Student: The target is a CinA family protein from Massilicoli timonensis, possibly a single domain of it: MEINEKMMELVAALRRSNLHIATCESLTAGLFAAHVASIAHASQVLKGGIIAYQNEVKEQIVGVPAALIKQHGVVSSACVKAMAKAVKERFRCEIGISFSGNAGPDCLEGKPVGCVYMGIALHEECFAYELQLKGSRNAIREQCVCIGCEELLKLIKRAA
The starting design is an 89-residue minibinder: QSYTLRHADPKNDRVALEITVEEKDKDKDGDKETKVTVRQIGPDGSSRTLTATATSSGSGSSSSSSRSVEKLKNVSPYDSYDDILAALQ

Computed backbone of the complex, before any changes:
Amino acid sequence: MEINEKMMELVAALRRSNLHIATCESLTAGLFAAHVASIAHASQVLKGGIIAYQNEVKEQIVGVPAALIKQHGVVSSACVKAMAKAVKERFRCEIGISFSGNAGPDCLEGKPVGCVYMGIALHEECFAYELQLKGSRNAIREQCVCIGCEELLKLIKRAA
Amino acid sequence: QSYTLRHADPKNDRVALEITVEEKDKDKDGDKETKVTVRQIGPDGSSRTLTATATSSGSGSSSSSSRSVEKLKNVSPYDSYDDILAALQ
Repeated sequence: MEINEKMMELVAALRRSNLHIATCESLTAGLFAAHVASIAHASQVLKGGIIAYQNEVKEQIVGVPAALIKQHGVVSSACVKAMAKAVKERFRCEIGISFSGNAGPDCLEGKPVGCVYMGIALHEECFAYELQLKGSRNAIREQCVCIGCEELLKLIKRAA
Repeated sequence: QSYTLRHADPKNDRVALEITVEEKDKDKDGDKETKVTVRQIGPDGSSRTLTATATSSGSGSSSSSSRSVEKLKNVSPYDSYDDILAALQ
């Protein structure tokens, strides 16, 4: 898998730009942060993260407004943007990344297996991404990590 | 692996870019075919589409259009159609 090479590129890009990242992970449950941490010098770029696996953790610990969850659900652009912004602010860094979605076999909120939202907060901007992924539960979680790494690289390179 | 990624506008939930990646094994040879389709959606609702296809050997060596596939996978919502087209050449 190319993920190790892409993560090395991401950590190097973050180091060169003096950027730091925090994660707010639901379905990936720390897998994104673990891949960042597997790369040498990750302590210079990874601040930490929150595993927000349950809705009440998103609300009570992360700080996603209850009204947002009621109106849009947790598998939504609105929720991942709030998650990414909140973790960026809590860890006092430049980048927050978030994941919320259905790895399966159970589905939330009437959305299919493989429907995943990702949020990226970078400085004053916040981006949402809708993913339609295929494969097993763990293949979906791994694809989230790969895509998140690639999309972060795109944003960092444009900001340079 | 096959997936679709949709970029929403940061100011609202309007989709401005859709990237579809389709990968399949070719018969017998262990080669893979990757097709990437990028659809850019303007604020007026108009859209333009670019597609690239590449075949790679089982060894992972580069093949025709593999550079174009990687360039399309790296498109962002802020890239202009003309700039993307020029970069493919």
Where do they meet?

Tutor: The binder's first strand pairs with a target strand, with backbone hydrogen bonds from Thr4, Arg6 and Ala8 to the target's Gln132, Glu130 and Ala128. Further along the binder, the backbones of Lys73 and Val75 hydrogen-bond to the target's Lys154, and Asp79 forms a salt bridge with its Arg158. Nothing here is measured in a lab; every structure and outcome is computed.

Student: Taking the start as the template, is p.Tyr78Asp, in a binder loop, a predicted improvement?

Tutor: No, it's a big step backward. Tyr78 rests against the target's Phe127, and with aspartate there is no reliable model of the complex. A short, charged side chain probably cannot replace that aromatic contact in this template.

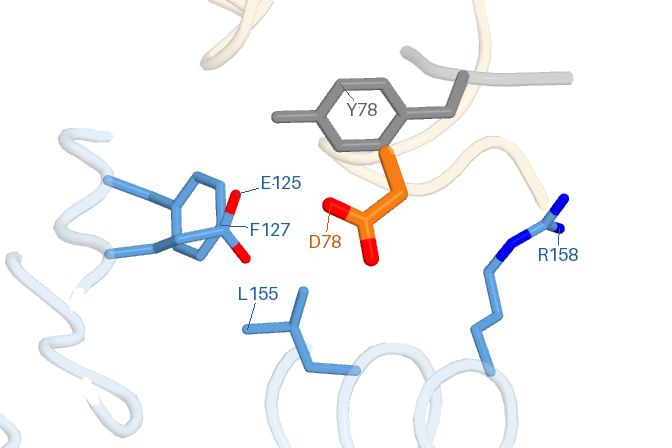
The binder's p.Tyr78Asp near target Glu125, Phe127 and Arg158, with the old side chain gray, the new one orange and target residues blue. Here and below, any dashes link polar atoms that lie close in one sampled model; the text goes by what most predictions agree on, which may be fewer bonds.

Student: Is p.Tyr3Phe/p.Leu5Phe/p.Lys73Tyr expected to bind more tightly than the template?

Tutor: No; predicted binding is far weaker. In the template's first strand, Tyr3 lies against the target's Leu133 and Ile147, and Leu5 against its Tyr129, Leu131 and Glu151. Lys73, in the binder's first helix, engages the target through its backbone. The mutant's placement is uncertain. Phe5 might crowd the site, but none of these mutations can be singled out.

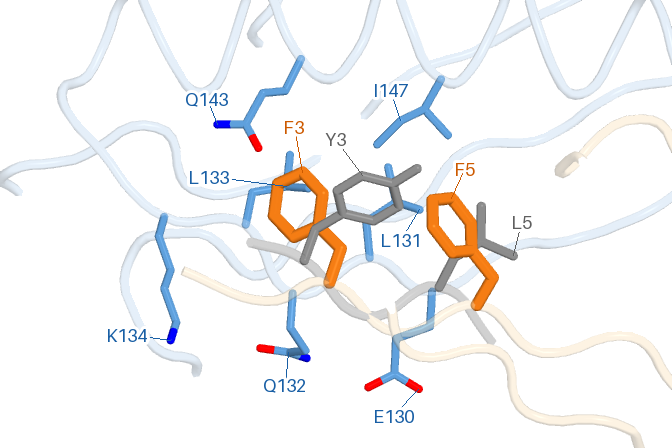
The p.Tyr3Phe and p.Leu5Phe mutations, laid onto the template's pose, near target Leu131, Leu133 and Ile147.

Student: Is p.Arg6Gln/p.Ile19Val/p.Asn74Asp predicted to be better, worse or the same?

Tutor: Much worse, with no dependable binding arrangement. Arg6 lies against the target's Glu130 and forms a salt bridge with it, which neutral glutamine cannot do. Ile19, in the binder's second strand, and Asn74, in its first helix, only graze the target's Lys154. The lost charge is a plausible cause, though the mutations come together.

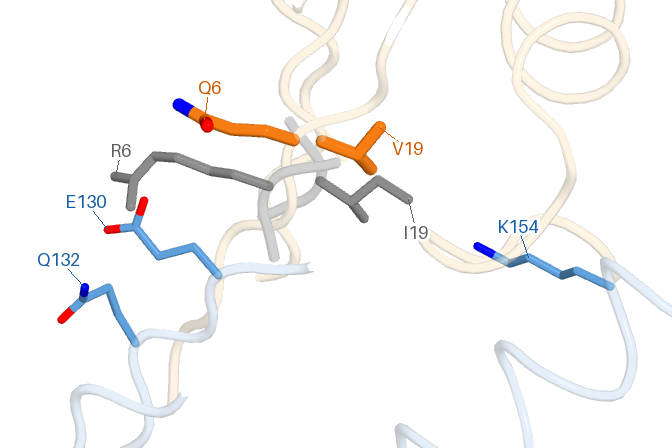
The p.Arg6Gln and p.Ile19Val mutations, laid onto the template's pose, near target Glu130, Gln132 and Lys154.

Student: Does p.Tyr81Trp, in the binder's second helix, bind more tightly in the model?

Tutor: No, less tightly. Neither the tyrosine nor the tryptophan keeps a steady contact with the target, so the contacts don't explain the loss.

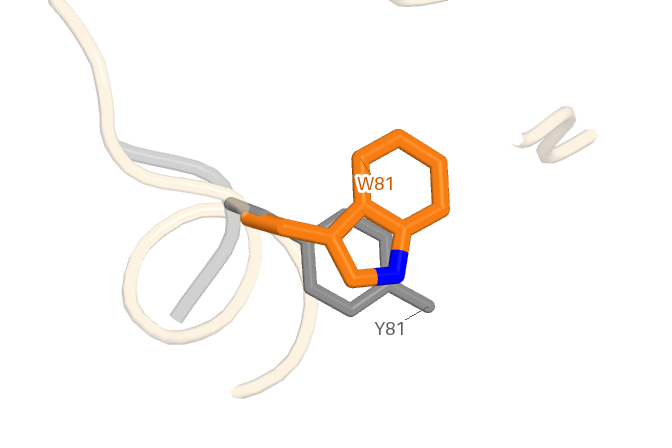
The binder's p.Tyr81Trp, with no target residue close enough to draw.

Student: True or false: p.Asn74Gly changes predicted binding very little.

Tutor: False; it deteriorates sharply, and the binder has no well-defined position on the target. Asn74 hardly reaches the target's Lys154, but both its neighbors hydrogen-bond to that lysine through their backbones. Flexible glycine may loosen the segment that positions them.

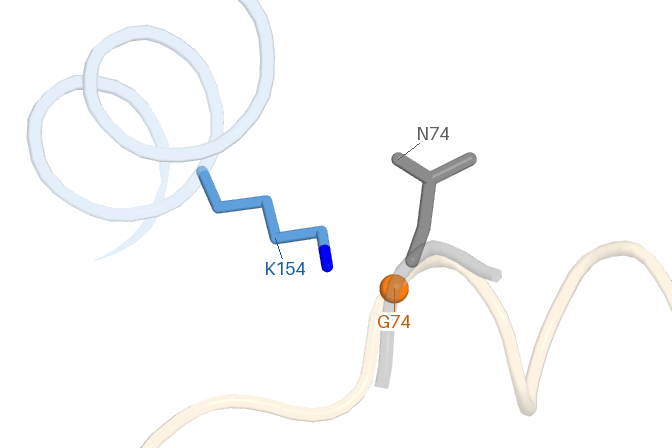
The binder's p.Asn74Gly near target Lys154.

Student: Would p.Tyr78Arg improve on the template?

Tutor: No, it's a predicted step backward. Arg78 trades the contact with the target's Phe127 for a salt bridge with its Glu125. Meanwhile, the binder's Arg6 loses both its packing and its salt bridge with the target's Glu130. The new charge pair apparently fails to repay those losses.

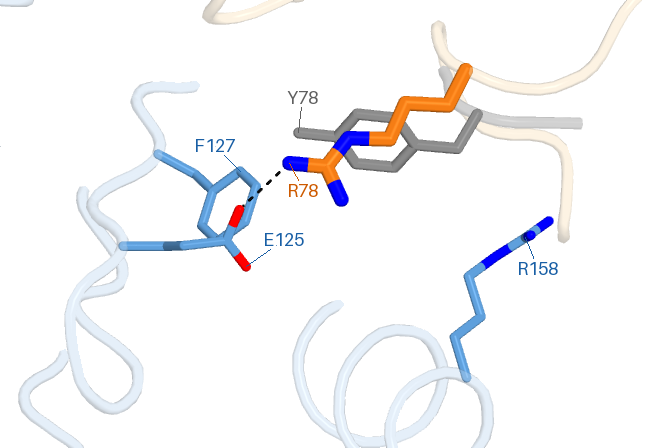
The binder's p.Tyr78Arg near target Glu125, Phe127 and Arg158.

Student: Is p.Leu5Val expected to bind more tightly?

Tutor: Yes, it is predicted to bind more tightly, and it becomes the template. Val5 keeps leucine's contacts with the target's Tyr129 and Leu131 but meets Ile147 in place of Glu151. Valine branches close to the backbone, which suits a strand, and a hydrophobic partner probably suits it better than a charged one.

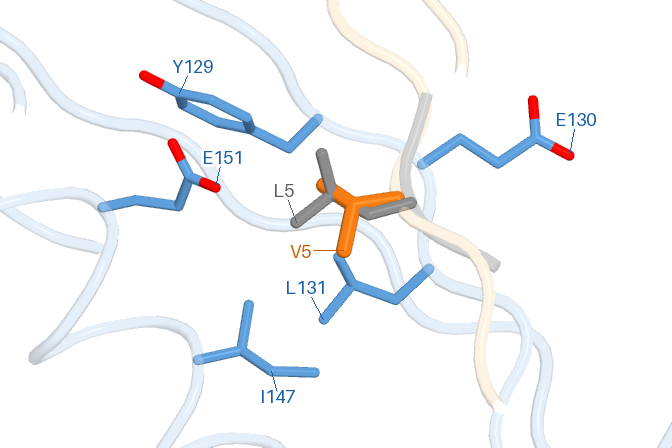
The binder's p.Leu5Val among target Tyr129, Leu131, Ile147 and Glu151.

Student: On this Val5 template, is p.Tyr78Asp better, worse or the same?

Tutor: Far worse by prediction, and the complex is again uncertain. Here Tyr78 hydrogen-bonds to the target's Glu125 and leans on its Phe127 and Arg158. Aspartate lacks the ring for that packing and may be repelled by the glutamate.

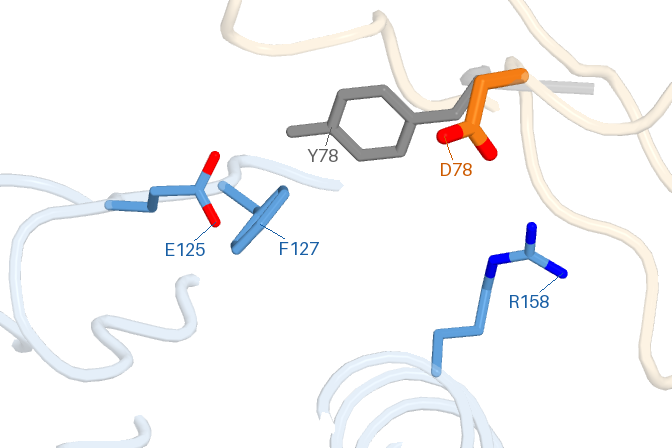
The p.Tyr78Asp mutation in the Val5 binder, near target Glu125, Phe127 and Arg158.

Student: Does p.Ile19Thr bind more tightly than the template in the model?

Tutor: No, much less tightly, with no trustworthy placement. Ile19 only brushes the target's Lys154, which explains little. A smaller, polar residue might instead disturb the binder's own packing.

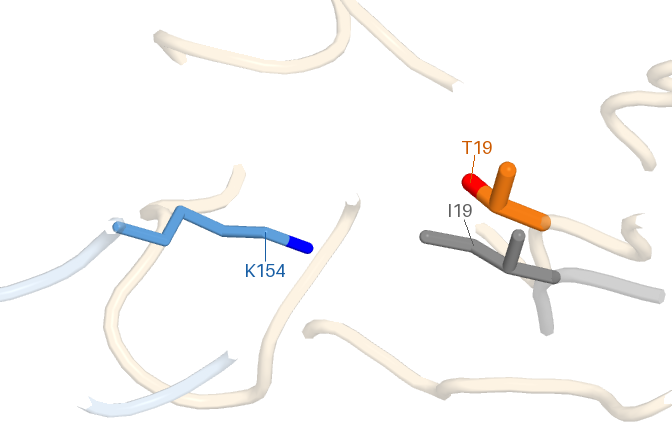
The p.Ile19Thr mutation, laid onto the template's pose, near target Lys154.

Student: True or false: p.Arg6Asn makes little difference to predicted binding.

Tutor: False; it deteriorates greatly. Asn6 keeps the backbone hydrogen bond and still touches the target's Glu130, but the salt bridge is gone. That points to arginine's long, positive side chain as important, and it fits the earlier mutant containing Gln6.

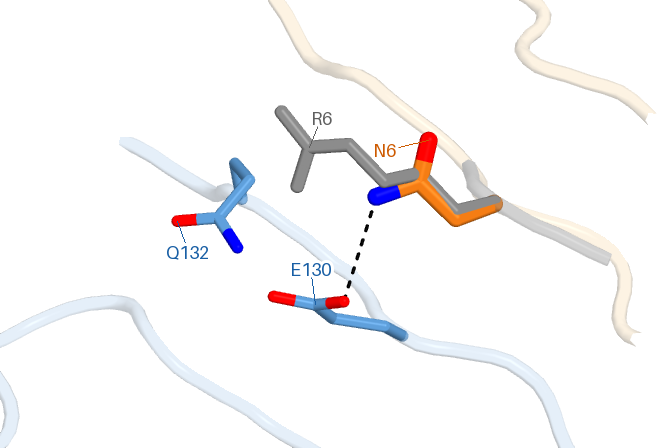
The binder's p.Arg6Asn near target Glu130 and Gln132.

Student: Is p.Gln1Trp, at the start of the first strand, an improvement?

Tutor: No, the prediction is a large step backward. Gln1 has no lasting contact with the target, and Trp1 just skims the target's Gln143. The bulky ring gains almost nothing, but the contacts don't account for so large a drop.

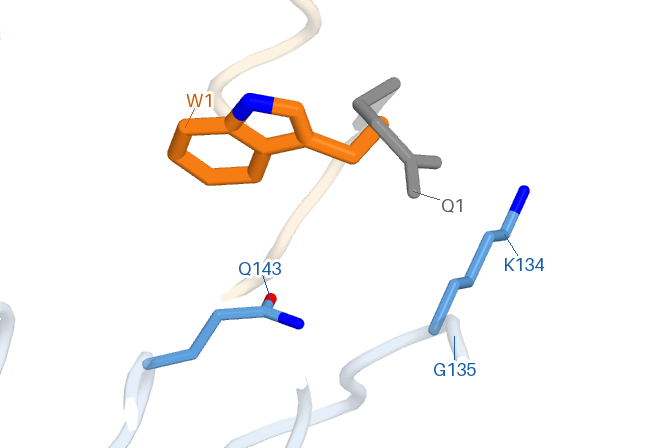
The binder's p.Gln1Trp near target Lys134, Gly135 and Gln143.

Student: Is tighter binding expected from p.Tyr78Thr?

Tutor: No; predicted binding is much weaker, and no convincing complex emerges. Threonine has a hydroxyl too, but is probably too short to reproduce this template's contacts with the target's Glu125, Phe127 and Arg158.

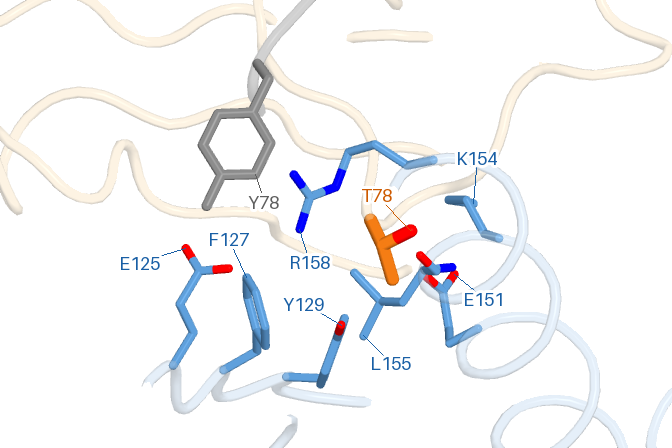
The p.Tyr78Thr mutation, laid onto the template's pose, near target Glu125, Phe127 and Arg158.

Student: Does p.Gln1Met/p.Asp13Ser/p.Ile19Val come out better, worse or the same?

Tutor: Much worse in the prediction, with the binder's position left in doubt. In this template Asp13, in a loop, forms a salt bridge with the target's Lys81, which serine cannot keep. Gln1 and Ile19 touch the target little or not at all. Still, both positions have proved sensitive on their own, so the salt bridge can't take sole blame.

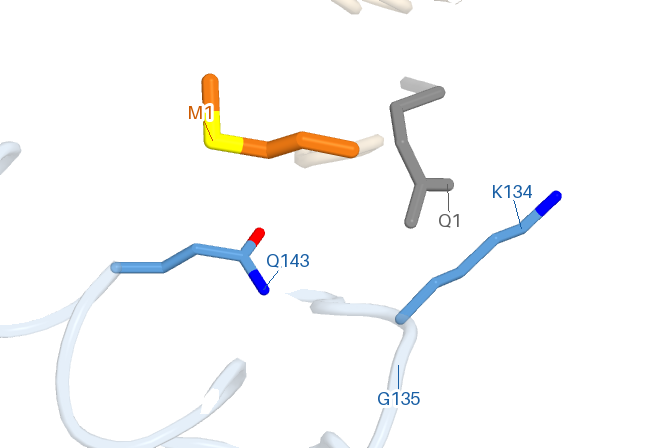
The binder's p.Gln1Met near target Lys134, Gly135 and Gln143.

Student: Is p.Tyr3Leu predicted to bind more tightly?

Tutor: No, far less tightly, and the model finds no secure fit. Leucine might seem a natural partner for the target's Leu133 and Ile147, where Tyr3 sits. Evidently hydrophobicity alone isn't enough; reach or a polar tip may also matter.

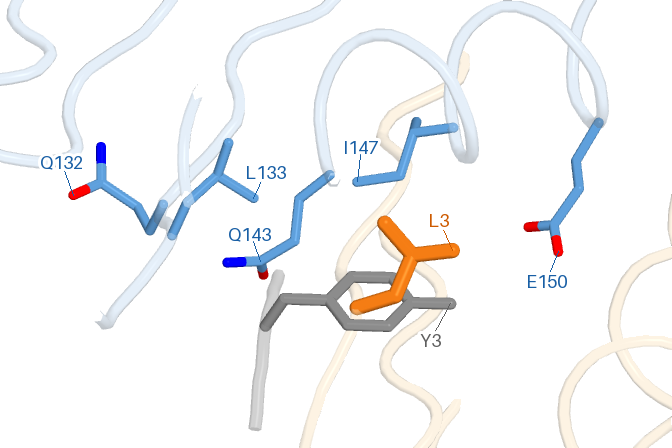
The p.Tyr3Leu mutation, laid onto the template's pose, near target Leu133, Gln143 and Ile147.

Student: True or false: p.Thr4Gln leaves predicted binding about where it is.

Tutor: False; it falls steeply, and the arrangement becomes unreliable. Thr4 pairs with the target's Gln132 through the backbone, as glutamine could in principle. Threonine's stronger preference for strands may help hold that backbone in place.

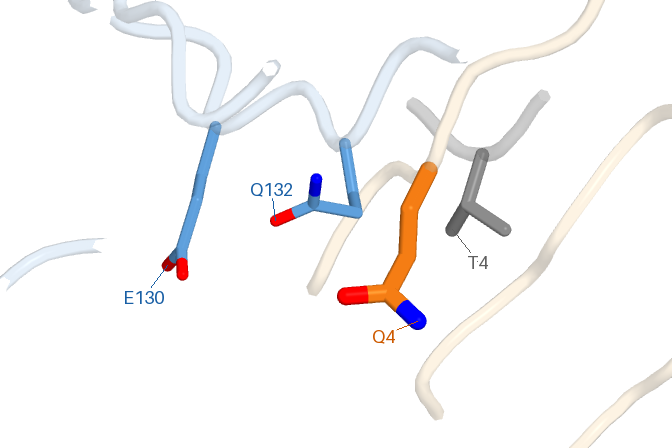
The binder's p.Thr4Gln near target Glu130 and Gln132.

Student: Is p.Tyr3Glu an improvement over the template?

Tutor: No, it's a major predicted step backward, with no credible placement. Glutamate replaces the ring with a negative charge beside the target's hydrophobic Leu133 and Ile147, where shedding water would probably be costly.

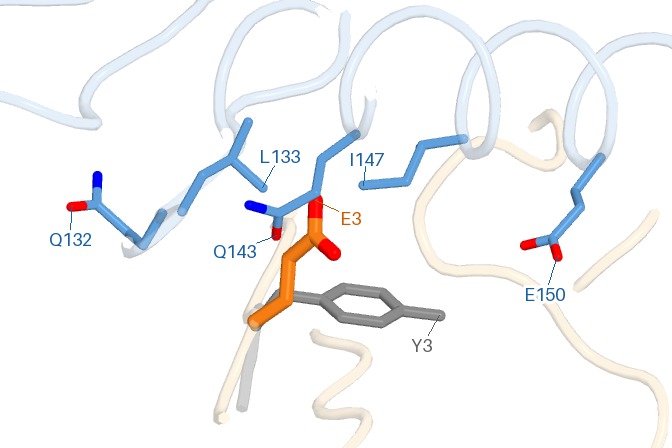
The p.Tyr3Glu mutation, laid onto the template's pose, near target Leu133, Ile147 and Glu150.

Student: Is p.Ala8Leu expected to bind more tightly?

Tutor: Yes, modelled binding is tighter, so Leu8 joins Val5 in the template. Ala8 offers only its backbone hydrogen bond to the target's Ala128. Leu8 keeps that and settles against the target's Tyr117, Ala128, Tyr129 and Glu130, probably covering surface that alanine leaves open. Elsewhere, the binder's Asp13 gains a hydrogen bond to the target's Ser77, while Val5 loses touch with the target's Tyr129.

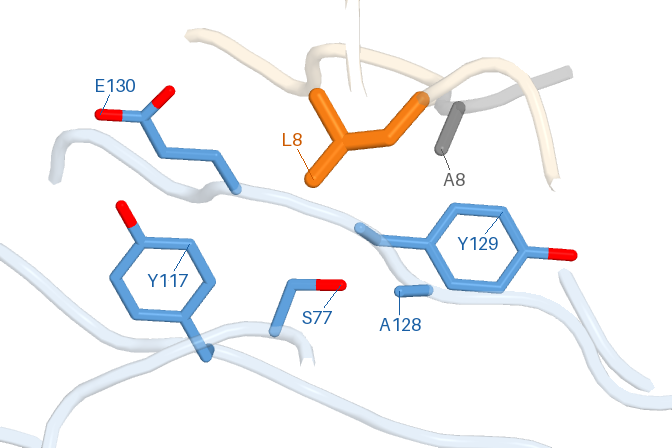
The binder's p.Ala8Leu near target Ser77, Tyr117, Ala128, Tyr129 and Glu130.

Student: Is p.Tyr3Gln/p.Ser76Thr/p.Tyr78Asp predicted to be better, worse or the same?

Tutor: Better, and it becomes the template. Gln3 gives up the target's Leu133, stays against Ile147 and adds a hydrogen bond to Gln143, offering a polar tip without glutamate's charge. In the loop, Ser76 has no steady partner, whereas Thr76 nestles against the target's Lys154. Asp78 only grazes the target's Arg158.

Aspartate there is very damaging in the earlier templates, but in the Leu8 template Tyr78 already has no stable contact with the target, so there may be little left to lose. No single mutation can be given the credit.

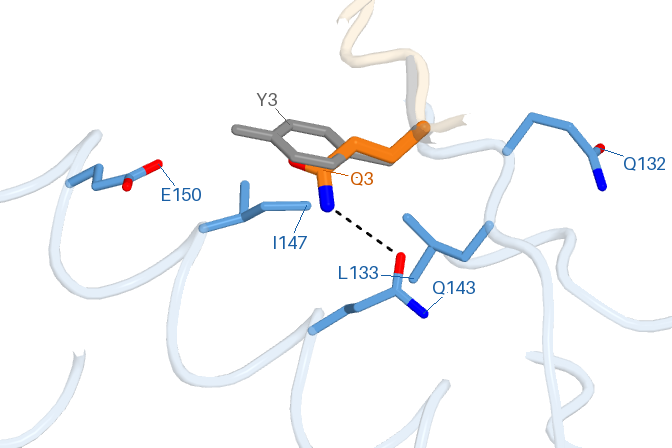
The binder's p.Tyr3Gln near target Leu133, Gln143 and Ile147.

Student: Which design is best overall?

Tutor: That one, p.Tyr3Gln/p.Leu5Val/p.Ala8Leu/p.Ser76Thr/p.Tyr78Asp relative to the start. It is predicted to bind far better than the starting design, and its interface is modelled with confidence.
Its sequence is: QSQTVRHLDPKNDRVALEITVEEKDKDKDGDKETKVTVRQIGPDGSSRTLTATATSSGSGSSSSSSRSVEKLKNVTPDDSYDDILAALQ

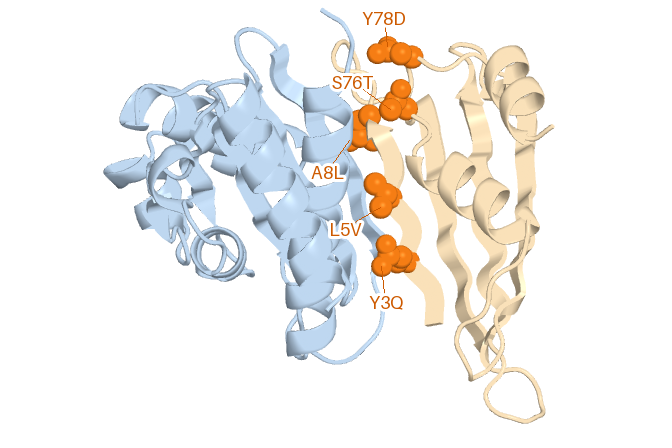
The whole final complex, with the target pale blue, the binder pale orange and side chains that differ from the start as orange spheres.

Student: So what does this target want from a binder?

Tutor: The predictions favor a strand paired with the target's Ala128, Glu130 and Gln132. Along it, they favor strand-forming threonine at binder position 4, compact valine at 5 against the target's Leu131 and Ile147, arginine at 6 for the salt bridge to Glu130, and leucine at 8 over Ala128 and Glu130. In the best design, His7 also lies against the target's Tyr129 and hydrogen-bonds to its Glu151. Position 3 accepts tyrosine or, in the combination tried, glutamine reaching the target's Gln143.

Beyond that strand, the favored design has Asp13 engaging the target's Ser77 and Lys81. It holds the target's Lys154 with the backbones of Lys73 and Val75 and with packing from Thr76.

The predictions argue against removing the binder's positive charge at 6, placing leucine or glutamate at 3 or glutamine at 4, and replacing Tyr78 while it still packs against the target. They also disfavor tryptophan at 1 or 81, threonine at 19 and glycine at 74, even though those positions make little or no direct contact.